A leucine near the end of a long, largely nonpolar helix face marked the binding site on the target, the HTH-type transcriptional repressor PurR from Pseudovibrio sp. WM33.

Target sequence: MLYKLPSASVILSGQDQSMRVDTVAPSNRFGAKLATVHLLELGHKKIALLTWGNRRVAKQWTEGFLDAFRQAGLNVPVSDIIDVGDNQQDVVETNFRKWLSKHNGPSPYSAFFCSTDNVALGAMNALQNHGYSVPNDISIMGFDNALFGKLSSPSLSTIHVPMEETGHVALNLLEEALTLPDGERSARRVELGCRLILRNSTGVPNSSFSKS

Starting 71-residue minibinder: NRFPAILAMLLAFAMEMVDGDDDEEEKEELEEETEEIIEKVMKKRGEGADLRDLLEEIMEQIMELIRRYRR

Here is the predicted structure of the unmutated complex.
């Protein structure tokens, strides 16, 4: 009840398909596309998405991942989208270690795009404990640009989600909604772009590792 | 009194930014923390505070809350 919005004057985040109220959000779909395009441009052909959940944002990550392959004229099987079960780093590490243990021989993928930095760190720990070198054997790309990603070894390549700027835009829209008559403004849909942050967890594919 | 309008809009914003699933306990926690932030800032600044200054302080704390829930 407390979160029920007036129809005409309220700031919303996410997507409002009716265009009745203002909305502002980062483009998670575009961010996921950026991450995946970068891996493709490095020469990776076998890339998997490590993701979790079935919320709207999870669909956006998946759609952005698929958009990158579509832009490259490539198809990607559903099996390249891997559910790691949770966003908790320890849970991700455990589940991904089990996934790795099911494969006899080398990893079928040379790169993983991870739907969050937590997933990326869990996956990186699992890979390193399984004997892989990041990025020399396998590249890892994260999402969110969390502070702890700078401190990992290797430091985590990721996507910066412009949360501070989103908050500033939301503030401006909220102030307008509280001070201006309804008839003096149109509802607005603001979508903020993400940025690629290159660190040390991504690199060109190791040709001796990848089987094509 | 601008508190109910500010609360409703910022709670809706926080809920959408967190992109929570059907976890009713998480939603209730977010509602309580959002209300506490707004109430504390409004009490501290008083009803005569400039609207922009009030909203800036509230939004800063709401964004910190959102980051914690999104982690």
């Amino acid at each position: 009840m407390l979160y029920k919005l007036p129809s005409a004057s309220v700031i919303l985040s996410g997507q409002d398909q009716s265009m009745r109220v203002d909305t502002v959000a980062p483009s998670n779909r575009f961010g996921a596309k950026l991450a995946t395009v970068h891996l493709l441009e490095l020469g990776h052909k076998k890339i998997a998405l490590l993701t979790w959940g079935n919320r709207r944002v999870a669909k956006q990550w998946t759609e952005g991942f698929l958009d990158a392959f579509r832009q490259a004229g490539l198809n990607v099987p559903v099996s390249d989208i891997i559910d790691v079960g949770d966003n908790q780093q320890d849970v991700v590490e455990t589940n991904f270690r089990k996934w790795l243990s099911k494969h006899n021989g080398p990893s079928p993928y040379s790169a993983f795009f991870c739907s969050t930095d937590n997933v990326a760190l869990g996956a990186m720990n699992a890979l390193q404990n399984h004997g892989y070198s990041v990025p020399n054997d396998i590249s890892i790309m994260g999402f969110d640009n969390a502070l702890f990603g700078k401190l990992s070894s290797p430091s985590l390549s990721t996507i910066h989600v412009p949360m501070e700027e989103t908050g500033h835009v939301a503030l401006n829209l909220l102030e307008e909604a509280l001070t201006l008559p309804d008839g003096e403004r149109s509802a607005r849909r603001v979508e903020l772009g993400c940025r690629l942050i290159l660190r040390n967890s991504t690199g060109v594919p190791n040709s001796s590792f990848s089987k094509s | 009194n601008r508190f109910p309008a500010i609360l409703a809009m910022l709670l809706a914003f926080a809920m959408e930014m967190v992109d929570g699933d059907d976890d009713e306990e998480e939603k209730e926690e977010l509602e309580e923390e959002t209300e506490e932030i707004i109430e504390k800032v409004m009490k501290k600044r008083g009803e005569g505070a400039d609207l922009r200054d009030l909203l800036e302080e509230i939004m800063e704390q709401i964004m910190e809350l959102i980051r914690r829930y999104r982690r």

That leucine, Leu178, lay at one end of a target surface running past Leu174 and Leu171 to Met163. Binder helices 1 and 3 covered this surface, while a binder loop reached target Arg55, Arg56 and Val57. The structures and binding effects described here, however plausible, were computed rather than measured. Each variant changed the baseline, meaning the best binder so far.

## Variant 1: M9V+E56M+M63Y

Binder Met9 originally touched target Leu174, Ala177 and Leu178, Glu56 touched Leu171, and Met63 covered Met163 and Gly167. The variant was a far poorer predicted binder and had no reliable pose. Valine may have been too short, or tyrosine too bulky against the target helix.

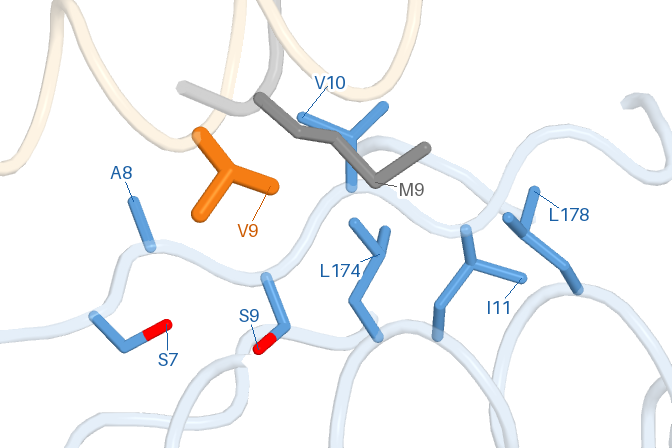
M9V near target Leu174 and Leu178, with the old side chain gray, the new one orange and target residues blue. These views use one predicted model apiece and draw its polar contacts as dashes; only those that persist from model to model count as bonds in the text.

## Variant 2: F13I+E56V

Binder Phe13 lay against target Val24, Thr166 and Ala170, and Glu56 against Leu171. Replacing both was expected to reduce affinity sharply. No dependable complex emerged, but isoleucine plausibly failed to fill the space that the ring had occupied.

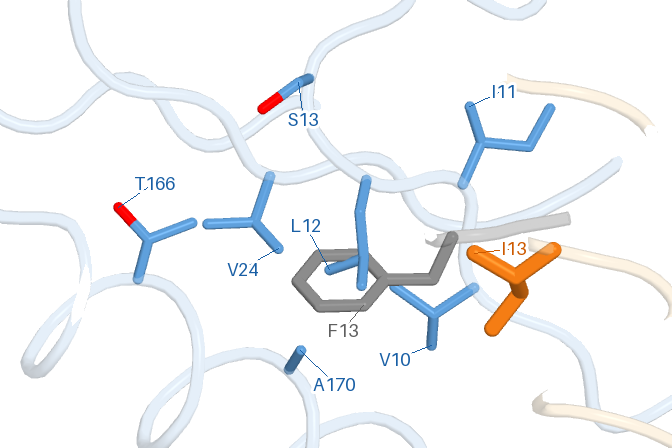
F13I beside target Val24, Thr166 and Ala170.

## Variant 3: A12S+M17F

In binder helix 1, Ala12 grazed target Leu12, while Met17 nestled among Pro26, Met163 and Thr166. This variant was a poorer predicted binder, with uncertain placement. A rigid ring may have fitted less well than flexible methionine, although serine could also have weakened the helix.

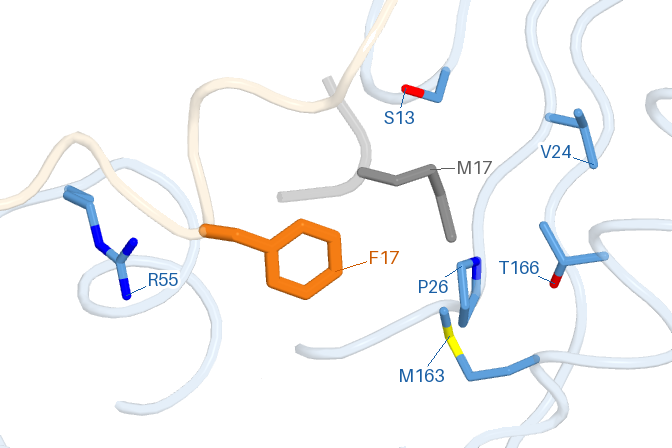
M17F, overlaid on the baseline pose, near target Pro26, Met163 and Thr166.

## Variant 4: M15V+M17H+R71Q

Binder Met17 changed alongside Met15, which had no lasting target contact, and Arg71, whose backbone hydrogen-bonded to target Asn87. The changes were expected to reduce affinity, and the pose was unresolved. Polar histidine may have suited the Met17 site poorly, and valine is a weak helix former.

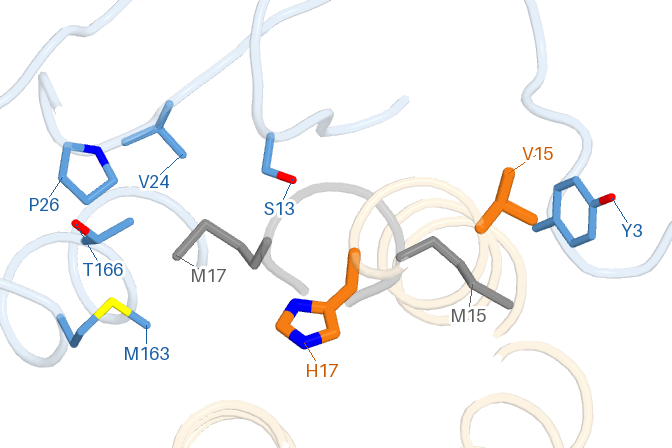
M17H and M15V, overlaid on the baseline pose, with target Tyr3, Pro26 and Met163.

## Variant 5: M9L+E16N+M17L

The binder's interface methionines at 9 and 17 became leucines, and Glu16, which formed a salt bridge with target Arg56, became asparagine. Predicted binding was much poorer, with no convincing pose. Leucine kept the nonpolar character, so its branched shape or the lost charge at 16 may have been responsible.

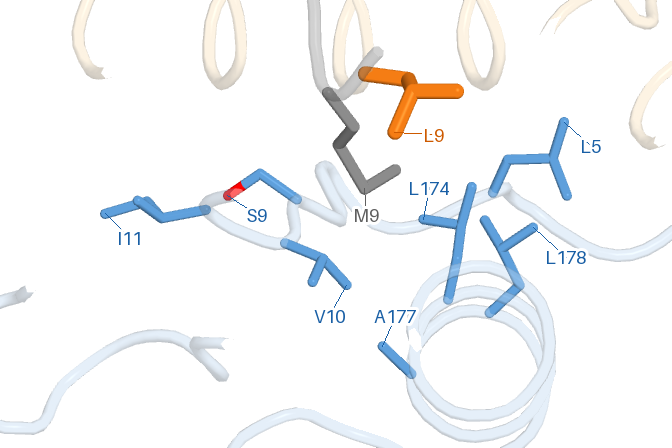
M9L near target Leu174, Ala177 and Leu178.

## Variant 6: L10A+I66W

Binder Leu10 rested on target Leu174, whereas Ile66 only brushed Met163. A large drop in affinity was expected, and the binder could not be placed reliably. Alanine probably left a gap, and tryptophan may have crowded its neighbours.

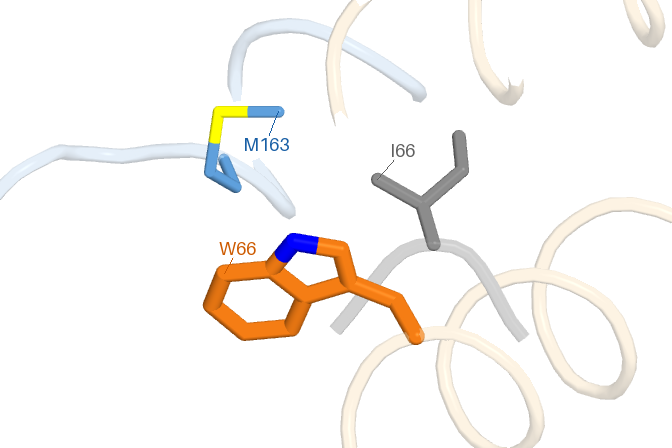
I66W beside target Met163.

## Variant 7: A5K+R67Y

Both binder positions lay at the rim, with Ala5 just reaching target Leu178 and Arg67 skimming Met163 and Glu164. The variant was a far better predicted binder and became the baseline, so both changes were carried forward.

Binder Lys5 lay along target Ala177 and Leu178, hydrogen-bonded to the Ala177 backbone and formed a salt bridge with Asp182. Lysine suits such an edge because its carbon chain can cover nonpolar surface while its charged tip reaches polar partners. At the other end, binder Tyr67 settled against target Met163. Elsewhere, binder Arg2 gained contact with target Leu178 as Met9 lost it, and Asp19 lost its hydrogen bond to target Val57. Extending the interface probably explained the gain, though neither change was tested alone.

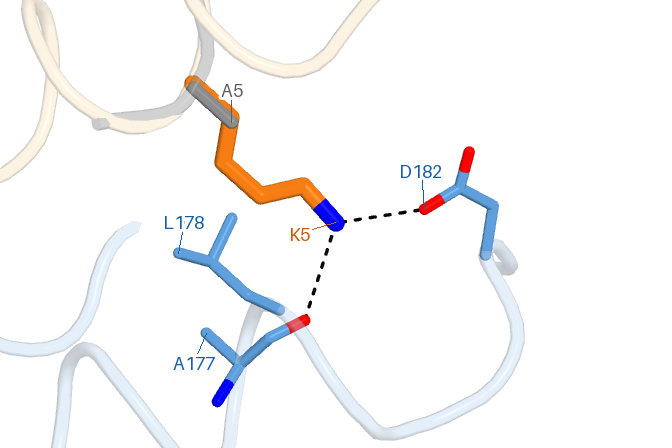
A5K with target Ala177, Leu178 and Asp182, the old binder overlaid on the new pose.

## Variant 8: A8T+F13Y+M17Y

Binder Ala8 lightly touched target Ile11, while Phe13 and Met17 filled the space between the target's Val24–Pro26 strand and its helix. The changes were expected to reduce affinity greatly, and no trustworthy pose resulted. The tyrosines may have brought too much bulk, or buried hydroxyl groups without partners.

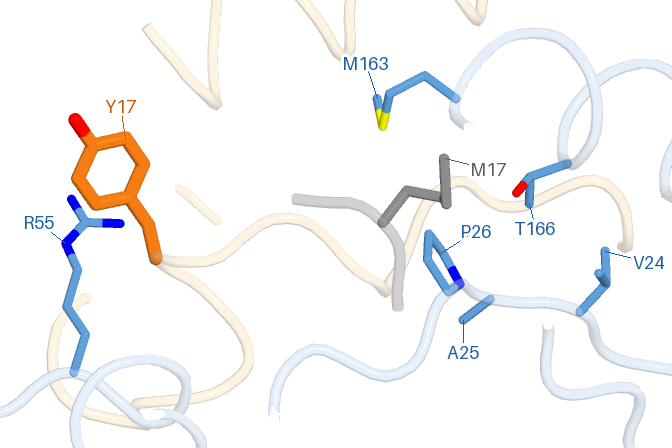
M17Y, overlaid on the baseline pose, among target Ala25, Pro26, Met163 and Thr166.

## Variant 9: L7A+E35I+L55N

Binder Leu55 sat against target Leu174, Glu175 and Leu178, whereas Leu7 and Glu35 had no persistent target partners. The result was a much poorer predicted binder without a settled pose. Asparagine among leucines was a likely cause, although the other changes could have disturbed the binder's fold.

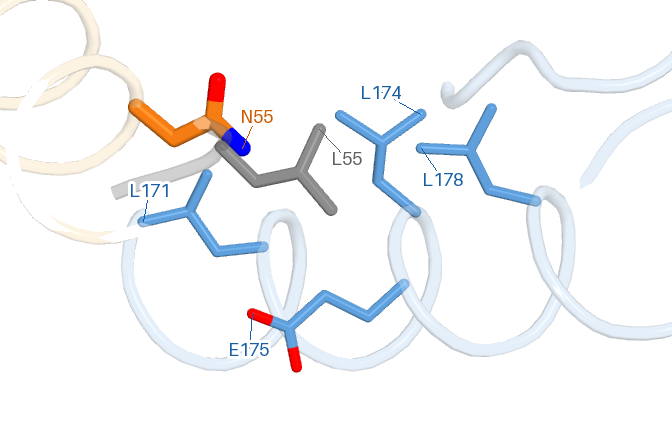
L55N facing target Leu171, Leu174, Glu175 and Leu178.

## Variant 10: E16M+E26K+R70Q

In this baseline, binder Glu16 grazed target Ala25, Glu26 made no regular contact, and Arg70 touched Met163 and formed a salt bridge with Asp144. Predicted affinity fell steeply. The binder shifted, bringing Met16 to target Ile11 and Gln70 to Val57, while Lys26 stayed unengaged and Lys5 lost its hold on target Ala177. Removing the salt bridge, or making the binder less acidic near the target's arginines, may have loosened the original pose.

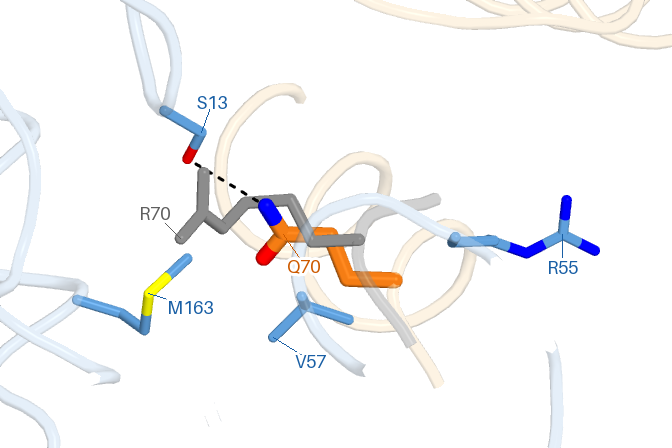
R70Q with target Arg55, Val57 and Met163, the old binder overlaid on the new pose.

## Variant 11: R2K+G20A+E29Q

Binder Arg2 leaned on target Leu178, Gly20 brushed Arg56, and Glu29 had no consistent target partner. Together the changes were expected to enhance affinity, and all were kept in the new baseline.

Lys2 preserved the Leu178 contact, while neither Ala20 nor Gln29 engaged the target steadily. Binder Asp19 regained its hydrogen bond to the backbone of target Val57, and Met9 lost a contact with Val21. Alanine may have steadied the loop by replacing flexible glycine, but the contacts did not clearly explain the gain.

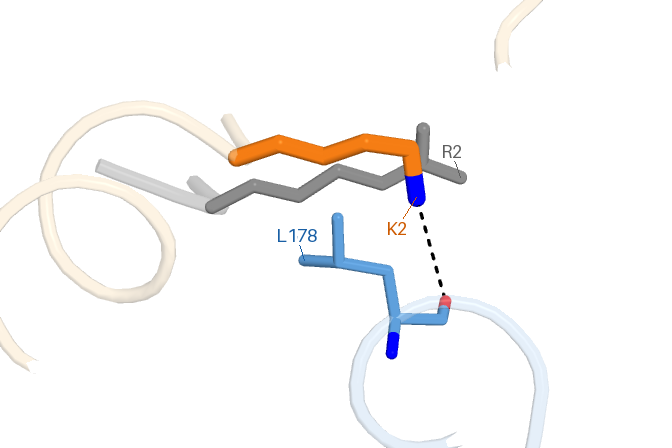
R2K beside target Leu178.

## Variant 12: I6W+M15L+E56W

Binder Ile6 touched target Leu174 and Leu178, Met15 skimmed Ala8, and Glu56 met Leu171. This was a far poorer predicted binder. Both tryptophans kept the old partners, Trp56 added target His168, and Leu15 rested on Ala8. However, the pose moved, separating binder Lys5 from target Ala177 and binder Leu51 from target Leu178. The large rings probably made their contacts at the expense of the overall fit.

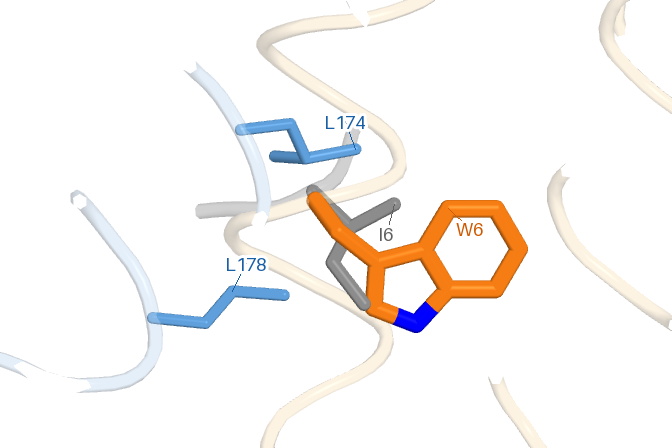
I6W against target Leu174 and Leu178.

## Variant 13: F13I+L55I

Isoleucine replaced binder Phe13, over target Val24, Thr166 and Ala170, and Leu55, amid the target's leucines. The pair was expected to reduce affinity severely, and no clear pose was found. Sharing F13I with variant 2 suggested that the ring mattered, although neither variant isolated it.

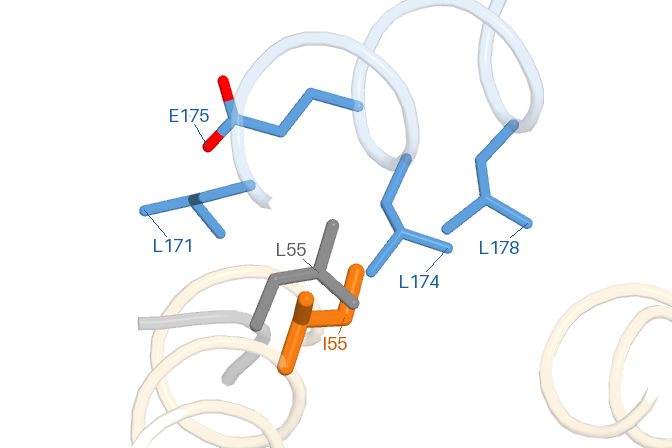
L55I with target Leu171, Leu174, Glu175 and Leu178.

## Variant 14: A12T+E26D

By now, binder Ala12 had no stable target contact, and Glu26 formed a salt bridge with target Arg55. Predicted affinity was essentially unchanged, and the baseline was retained. Thr12 reached target Val21, while the shorter Asp26 lost the bridge. These effects may have cancelled, or both may have been small.

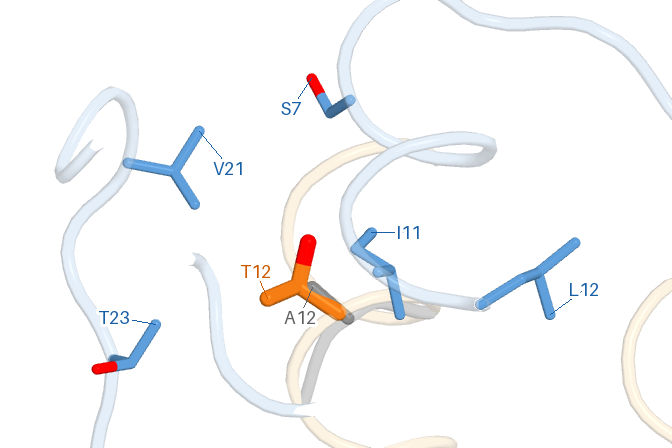
A12T near target Ile11, Leu12 and Val21.

## Variant 15: L10Y+F13R

Binder Leu10 covered target Leu174, next to Phe13 on Val24, Thr166 and Ala170. The variant was a much poorer predicted binder, and its position on the target was uncertain. Burying arginine's charge in a mostly nonpolar site was probably costly, and tyrosine may have added crowding.

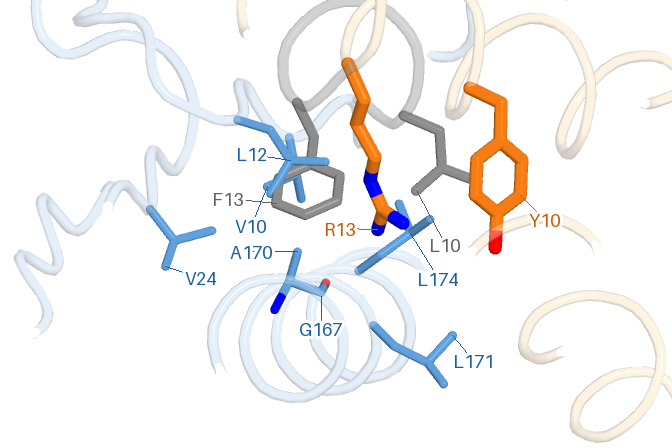
F13R and L10Y with target Val24, Ala170 and Leu174.

## What the predictions favored

The best design was variant 11, which carried R2K+A5K+G20A+E29Q+R67Y. It was a far better predicted binder than the start, with a confidently modelled interface.

Final sequence: NKFPKILAMLLAFAMEMVDADDDEEEKEQLEEETEEIIEKVMKKRGEGADLRDLLEEIMEQIMELIYRYRR

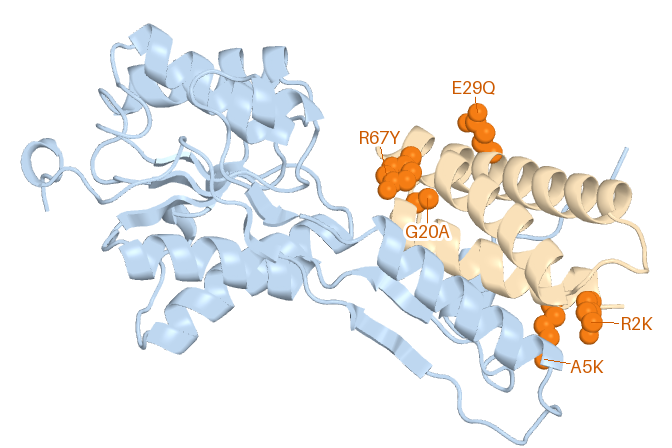
The final complex, with the target pale blue, the binder pale orange and side chains that differ from the start as orange spheres.

The predictions favored a closely fitted nonpolar centre. Binder Ile6, Met9, Leu10, Leu51 and Leu55 covered the target's leucine-rich patch, while Met59 and Met63 lay over target Gly167. Between the target's strand and helix, the preferred designs kept an aromatic ring at binder position 13 and flexible methionine at 17.

At the rim, they favored side chains that combined packing with polar bonds: binder Lys5 at target Ala177 and Asp182, Arg52 at Leu171 and Glu175, and Arg70 at Met163 and Asp144. Binder Tyr67 likewise touched target Met163 and, in the final model, hydrogen-bonded to Glu164. Acidic binder residues at 16, 19, 23 and 26 complemented target Arg55 and Arg56, although the bridge from 26 appeared dispensable.

The predictions argued against shrinking, enlarging or reshaping the central side chains, or making them polar. Because every variant combined changes, that overall pattern was better supported than the verdict on any single substitution.